Shaping a minibinder for NADH dehydrogenase subunit E

How can a small helical protein cover a patch of aromatic and aliphatic side chains while also accommodating the charges, polar side chains and exposed backbone among them? That is the problem at this site on bacterial NADH dehydrogenase subunit E, where helices and loops both contribute to the surface.

The target sequence, which may be one domain of the protein: MSEMKLACDVAEQVRAICDKHGNQPGELINILHEAQHLHGYLPEEMQRIIASKLNIPVSRVYGVVTFYTFFTMQPKGKHPISVCMGTACYVRGSEKLLEEFKRVLGIEVGETTPDGKYSLDCLRCVGACGLAPVVMIGDKVYGRLQPIDVKKILEEEDEKD

The starting binder, 63 residues long: PSFREFRRRFDEVLEDLVDYFEGFVRHYSLDEAARRVARRFRFSERQYRYARRRLIERYRERQ

In silico complex, binder last:
Amino acid sequence: MSEMKLACDVAEQVRAICDKHGNQPGELINILHEAQHLHGYLPEEMQRIIASKLNIPVSRVYGVVTFYTFFTMQPKGKHPISVCMGTACYVRGSEKLLEEFKRVLGIEVGETTPDGKYSLDCLRCVGACGLAPVVMIGDKVYGRLQPIDVKKILEEEDEKD
Amino acid sequence: PSFREFRRRFDEVLEDLVDYFEGFVRHYSLDEAARRVARRFRFSERQYRYARRRLIERYRERQ
């Protein structure tokens, strides 16, 4: 139910962003950037609002949103999980570690758990290769993790909320 | 995605990217404006060289 419709004040804020840019189709990318900054992601309903305000087809908005990974149509989790897949981490088993996160969370890379608590992603280098394999959860850095540690760490993060 | 797929999708949204690029051209050289677009969208070096050429070409066609 809550995911079927934007909150009324968010929709009005998005319309205000469009108005600020004169509702000009040439401001589409600027508008999308501000809208994503405001809300965190660009769901289809928001894209339809922007398309209506700019008087352009929603398919044109969708094309721009999906062109580059900077824009996202999916909410990030409250505690984003990033598994380092850089060379040092990969050779020390980050792939097995990633698979365990998928199994325990029940999601694939690029997805968010149904309760909105965790999202799962890969990144290439975190600058802490001496600690390989490295995982970030929120702003915390976990080094030298093994697959058996995954459940314990997630239980600790669950207890914070 | 492959460079071939990047080019196809880039060309599909070229007009919107040129509109965005023009916002930088008001304040920067054509080359610097293209760099700012590329940094915003995190283009690779190969993607940047393609984008720079296409953006400048299309911008000049509009003039």
């Amino acid at each position: 139910m809550s995911e079927m419709k934007l909150a009324c004040d968010v929709a009005e804020q998005v319309r205000a962003i469009c108005d600020k840019h004169g509702n000009q189709p040439g401001e589409l990318i600027n508008i999308l950037h501000e809208a994503q900054h405001l809300h965190g992601y660009l769901p289809e309903e928001m894209q339809r609002i922007i398309a209506s305000k700019l008087n352009i087809p929603v398919s044109r908005v969708y094309g721009v949103v999906t062109f580059y990974t900077f824009f996202t149509m999916q909410p990030k989790g409250k505690h984003p999980i990033s598994v380092c897949m850089g060379t040092a981490c990969y050779v020390r088993g980050s792939e097995k570690l990633l698979e365990e996160f998928k199994r325990v969370l029940g999601i694939e890379v690029g997805e968010t758990t149904p309760d909105g608590k965790y999202s799962l992603d890969c990144l290439r280098c975190v600058g802490a290769c001496g600690l390989a394999p490295v995982v970030m959860i929120g702003d915390k850095v976990y080094g030298r993790l093994q697959p058996i540690d995954v459940k314990k760490i997630l239980e600790e993060e669950d207890e914070k909320d | 995605p492959s460079f071939r797929e990047f080019r196809r999708r880039f060309d599909e949204v070229l007009e919107d990217l040129v509109d965005y690029f023009e916002g930088f051209v008001r304040h920067y050289s054509l080359d610097e404006a293209a760099r700012r677009v590329a940094r915003r969208f995190r283009f690779s070096e190969r993607q940047y060289r393609y984008a720079r050429r296409r953006l400048i070409e299309r911008y000049r066609e509009r003039q």

All structures and outcomes here come from computation, and none from an assay. Each trial mutates the parent sequence, meaning the best binder so far, and is judged against it.

What does V13I do? In the binder's first helix, V13 rests against target G63, V64 and F67. Predicted binding is essentially unchanged, and the parent sequence stays. I13 touches the same residues. Binder F41 gains contact with target F67, while binder L17 loses target I29 and F67, and binder F43 loses target Y68. The extra carbon seems to redistribute packing with no net benefit.

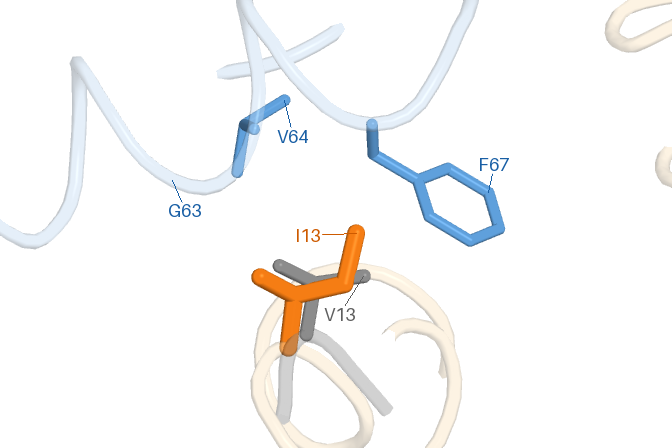
V13I beside target G63, V64 and F67, with the old side chain in gray, the new one in orange and target residues in blue. The close-ups each come from a single predicted structure, whose polar contacts are dashed; the description keeps to bonds found in a majority of the models.

How does L17P fare? Binder L17, a turn further along, lies against target I29 and F67. The variant underperforms in silico and is dropped. It cannot be placed reliably on the target, probably because proline lacks the backbone NH that a helix needs and distorts this stretch.

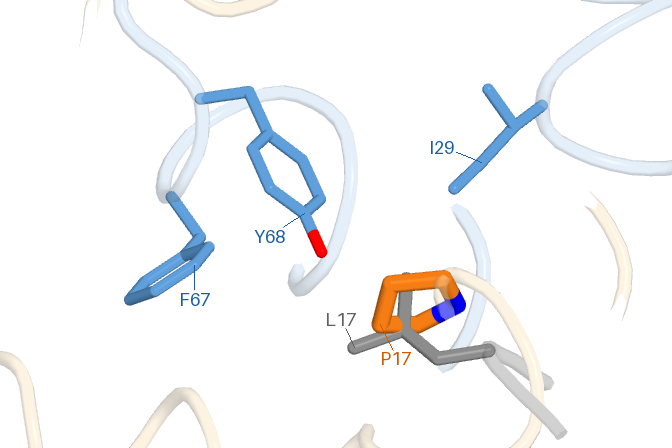
L17P with target I29, F67 and Y68.

What happens with R9K? Binder R9 hydrogen-bonds to the side chain and backbone of target T66 and leans on F67. The variant scores level with the parent sequence, which is retained. K9 keeps the contact with F67 but loses the hydrogen bonds. Other shifts, including a new salt bridge from binder D19 to target R60, may offset that loss.

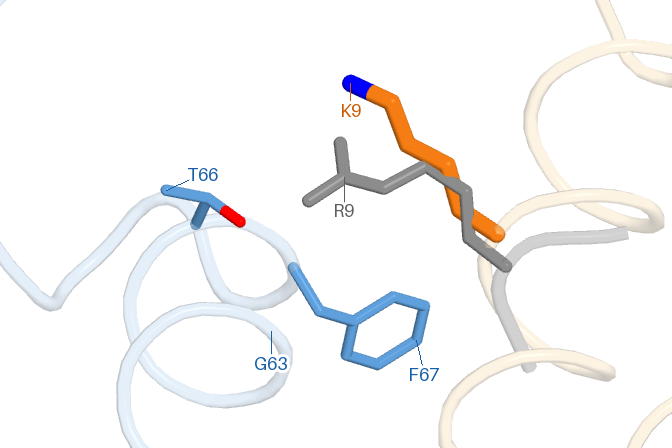
R9K with target G63, T66 and F67.

What if V13F puts a ring where valine meets target G63, V64 and F67? The ranking hardly moves, and the mutation is not adopted. F13 has the same partners, while nearby contacts rearrange: binder L17 trades target F67 for Y68, and binder D16 leaves target V64. Added hydrophobic bulk appears to be tolerated here without being rewarded.

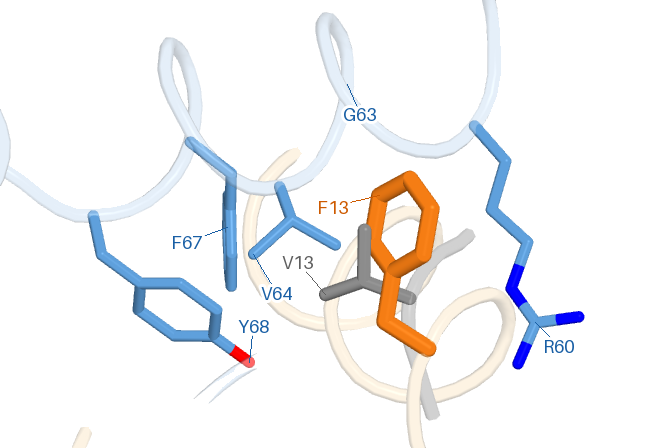
V13F among target R60, G63, V64, F67 and Y68.

How do F6G, D16P and Y20Q behave together? Binder F6 touches target F67, D16 forms a salt bridge with target R60 and contacts V64, and binder Y20 covers target I29 and N30. Predicted binding is reduced, so the parent sequence stands. No dependable bound arrangement emerges. Glycine and proline can both destabilize a helix, and aromatic surface and a charge are removed too, so no single mutation can be blamed.

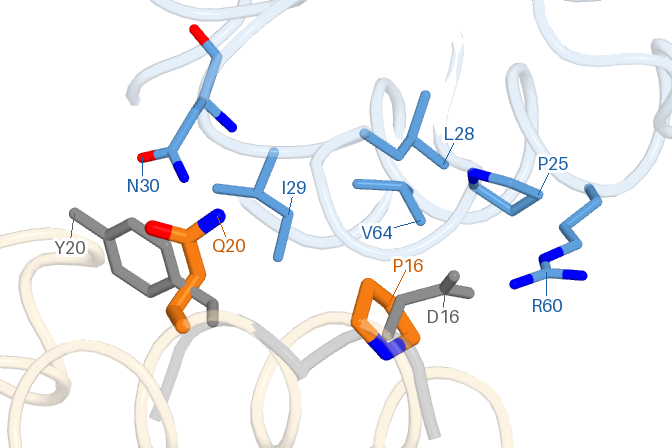
D16P and Y20Q laid onto the earlier pose, near target I29, N30, R60 and V64.

What comes of V13T? Threonine is close in shape to the valine that contacts target G63, V64 and F67, but has a hydroxyl in place of one methyl. The variant scores far above the parent sequence and replaces it. T13 still touches target V64 and now both contacts Y68 and hydrogen-bonds to it. Binder L17 turns from target I29 and F67 to Y68, binder R40 reaches target F70, and binder R9 moves its backbone-directed hydrogen bond from target T66 to G63. The likely reason for the gain is that threonine offers the tyrosine a polar partner while keeping a compact nonpolar surface.

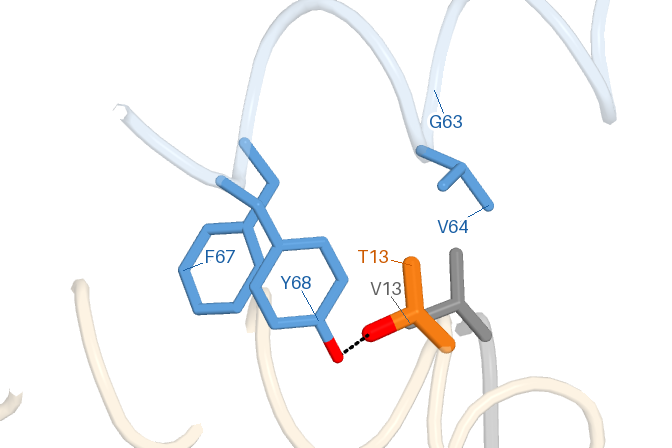
V13T with target G63, V64, F67 and Y68.

What does R9K do with T13 in place? Binder R9 now hydrogen-bonds to target T66 and the backbone of G63, and rests on F67. This time lysine ranks worse and is set aside. K9 retains only the F67 contact. Its single amine probably cannot span these partners as arginine's broad guanidinium group does, and unlike the earlier R9K trial, no new contacts appear elsewhere to compensate.

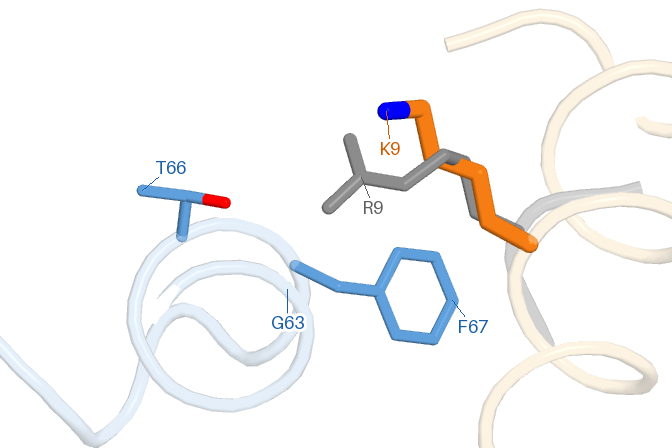
R9K near target G63, T66 and F67.

And what about R9N, which puts a short, neutral amide where arginine reaches target G63, T66 and F67? Predicted binding is sharply reduced, and the parent sequence is kept. The binder's placement is too uncertain to assign contacts. Asparagine may simply be too short to replace the hydrogen bonds that arginine makes in this pose.

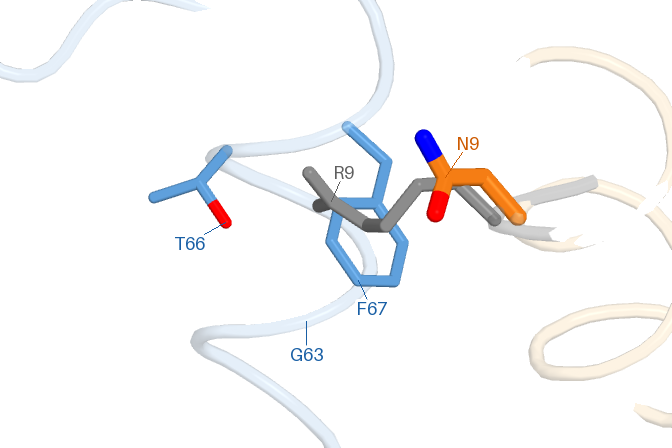
R9N with target G63, T66 and F67.

How does D16E affect the design? It lengthens the binder's aspartate that pairs with target R60 and touches V64. The modelled interface deteriorates greatly, and the variant is dropped. E16 keeps the salt bridge but lies against target L28 and I29 instead of V64. The backbone of binder E12 gains a hydrogen bond to target R60, and binder L17 regains target I29. These contacts do not explain so large a decline.

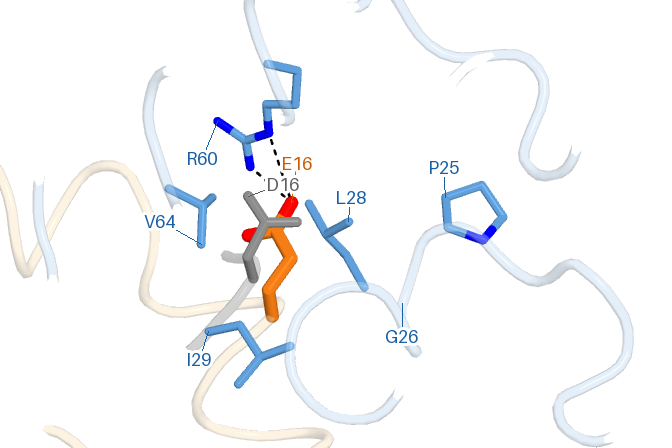
D16E with target L28, I29, R60 and V64 among its neighbours.

What is the effect of D19S? Binder D19 sits against G26 in a target loop. The variant scores below the parent sequence and is not kept. S19 hydrogen-bonds to the backbone of G26, binder D16 moves from target V64 to L28 and I29, and binder L17 also touches I29. The displacement of D16 might cost more than the new bond returns, but the contacts give no clear answer.

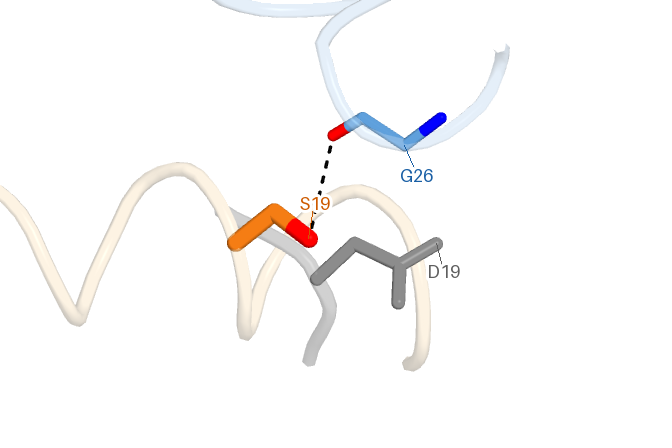
D19S beside target G26.

What happens when R9N, D16E and D19S are combined? In the parent sequence, R9 engages target G63, T66 and F67, D16 engages target R60 and V64, and D19 touches target G26. Although each mutation ranks worse alone, the combination outperforms the parent sequence in silico, and all three are carried forward.

The binder shifts on the target. N9 touches target F67, E16 pairs with target R60 while lying along G26 and I29, and S19 hydrogen-bonds to the target's G26 backbone. Binder L17 and Y20 gain target I29 and H33 respectively, and the binder's E12 backbone bonds to R60. Binder T13 leaves target V64 but holds on to Y68. Plausibly the three mutations together suit a pose that none supports alone, so the credit belongs to the set.

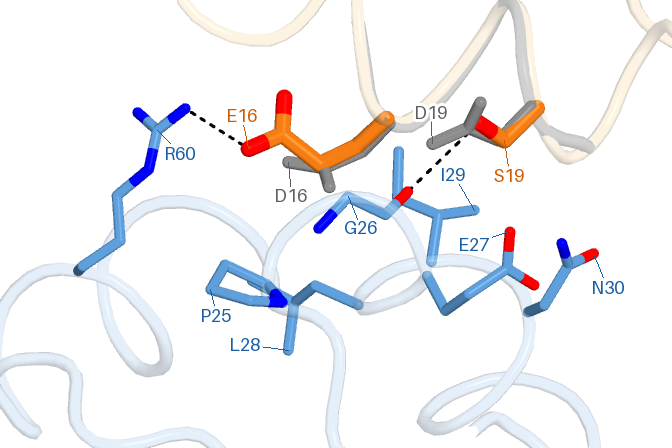
D16E and D19S near target G26, I29 and R60, with the old binder laid onto the new pose.

What does D31E change? Binder D31, in the second helix, has no lasting contact with the target. Predicted binding is about the same, and D31 stays. E31 finds no regular partner either, as might be expected for a swap that preserves charge away from the interface.

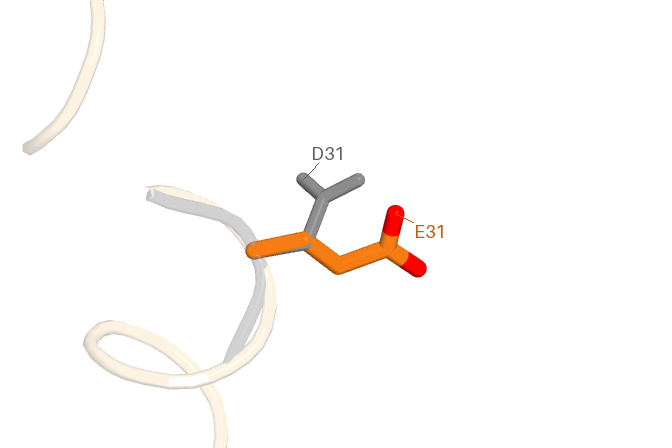
D31E with the old binder laid onto the new pose and no target residue near enough to draw.

How does the charge reversal R42E fare? R42, in a binder loop, only grazes target T69. The variant ranks alongside the parent sequence and does not replace it. E42 is just as marginal, though the backbone of binder F41 gains a hydrogen bond to T69. Charge seems to matter little at this edge.

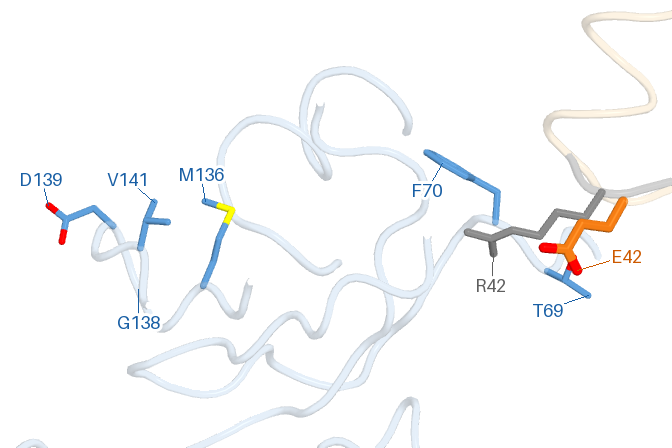
R42E with target T69, F70, M136, G138, D139 and V141.

What about R42M, a nonpolar replacement for the same arginine that brushes target T69? The modelled interface is neither clearly better nor worse, so R42 remains. M42 settles more fully against T69, but this peripheral contact apparently adds little.

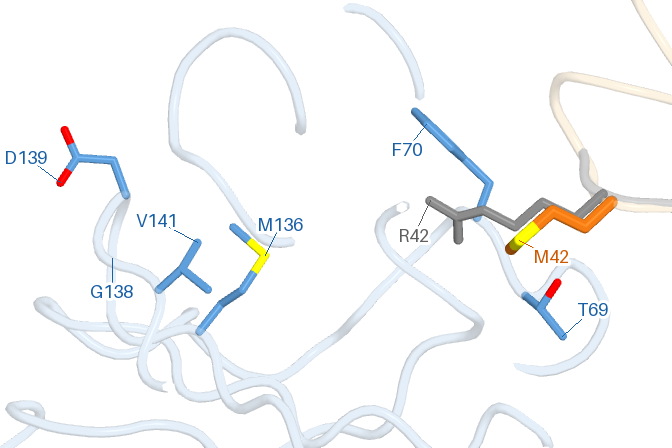
R42M with target T69, F70, M136, G138, D139 and V141.

What follows from N9R, T13I and S19D together? Binder N9 touches target F67, T13 contacts and hydrogen-bonds to target Y68, and S19 bonds to the backbone of target G26. The variant ranks far worse and is discarded. No trustworthy pose is found. The mutations remove the hydroxyls at positions 13 and 19 and partly undo the earlier combination, and this trial cannot separate those effects.

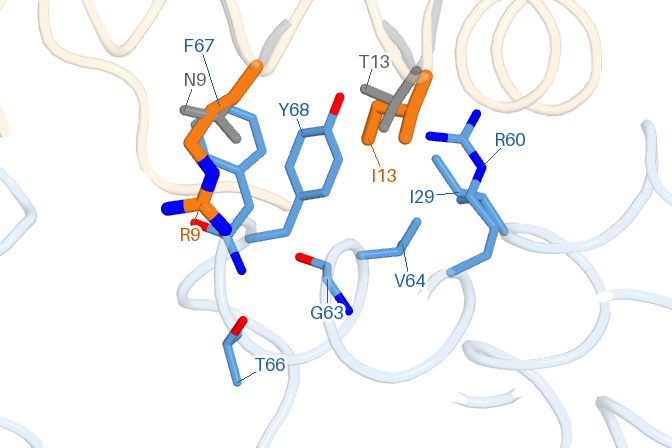
T13I and N9R laid onto the earlier pose, near target V64, T66, F67 and Y68.

What does T13I do alone, replacing the threonine that touches and hydrogen-bonds to target Y68? It scores far below the parent sequence, so T13 is kept. Again the binder has no reliable placement, which shows that this mutation is enough for a large predicted loss. Isoleucine cannot form the side-chain hydrogen bond. Together with the similar showing of valine, isoleucine and phenylalanine in the starting binder, this suggests that the hydroxyl matters more than size.

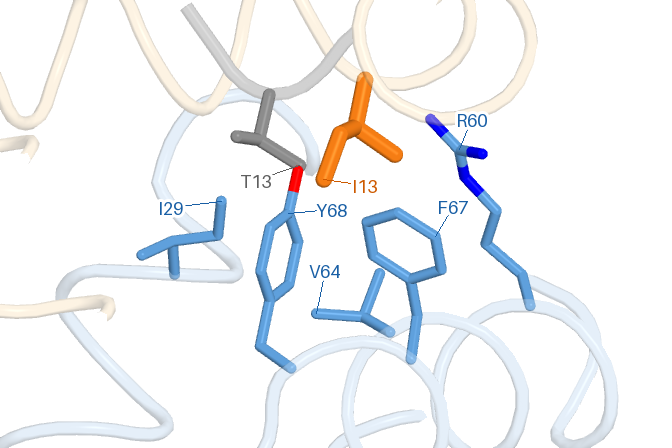
T13I among target I29, R60, V64, F67 and Y68.

How does L17I turn out? Binder L17 now contacts target I29 and Y68, and isoleucine moves its branch point closer to the backbone. Predicted binding is improved, and the variant becomes the parent sequence. I17 keeps both partners, the backbone of binder F41 gains a hydrogen bond to target T69, and binder Y20 loses target N30. That hydrogen bond also appears with R42E without benefit, so a subtly better fit at position 17 is a plausible cause, though the contacts do not establish it.

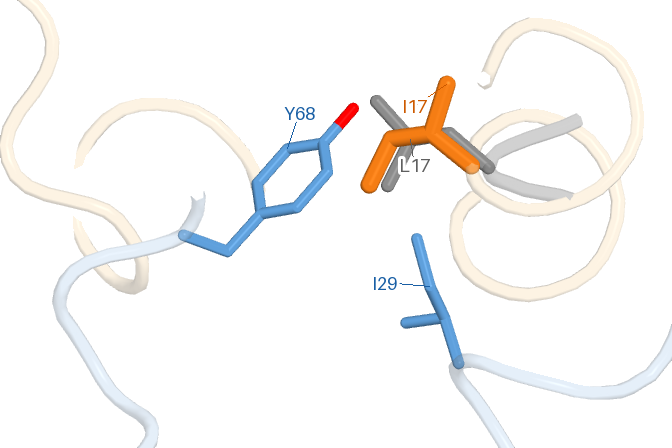
L17I with target I29 and Y68.

The best design overall carries R9N, V13T, D16E, L17I and D19S. It ranks far better than the starting binder, and its interface is predicted with confidence.

Its sequence: PSFREFRRNFDETLEEIVSYFEGFVRHYSLDEAARRVARRFRFSERQYRYARRRLIERYRERQ

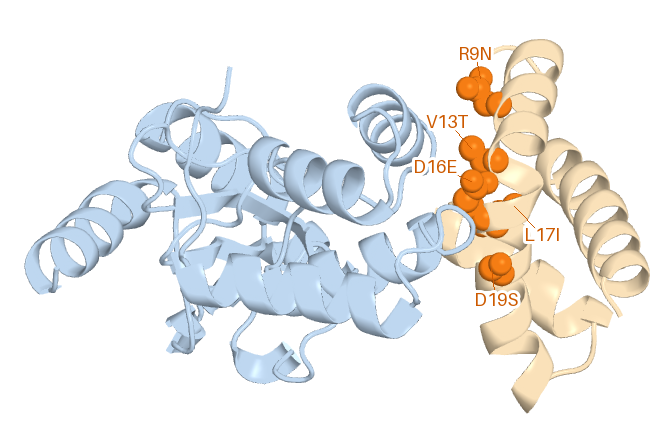
The whole final complex, with the target in pale blue, the binder in pale orange and side chains that differ from the start as orange spheres.

The predictions favor a binder helix that surrounds the target's aromatic patch with nonpolar side chains and supplies a polar partner for target Y68. The clearest preference is threonine at binder position 13. Beside it, position 17 suits a branched aliphatic residue against target I29 and Y68, with isoleucine ahead of leucine. Binder N9, E16 and S19 are favored as a set: a short amide by target F67, a long acid paired with target R60, and a small hydroxyl at the backbone of target G26.

Aromatic residues supply much of the remaining modelled interface. Binder F6 and F10 meet target F67, binder Y20 covers target I29 and H33, binder F41 nestles among target Y68, F70 and F71, and binder F43 also touches Y68. Binder R40 adds a hydrogen bond to target H33. None of these binder residues is mutated alone, so their importance is inferred from structure. Binder positions 31 and 42 tolerate the substitutions tried.

The predictions argue against proline in the contact helix, against a purely hydrophobic residue in place of T13, and against introducing the mutations at positions 9, 16 and 19 singly.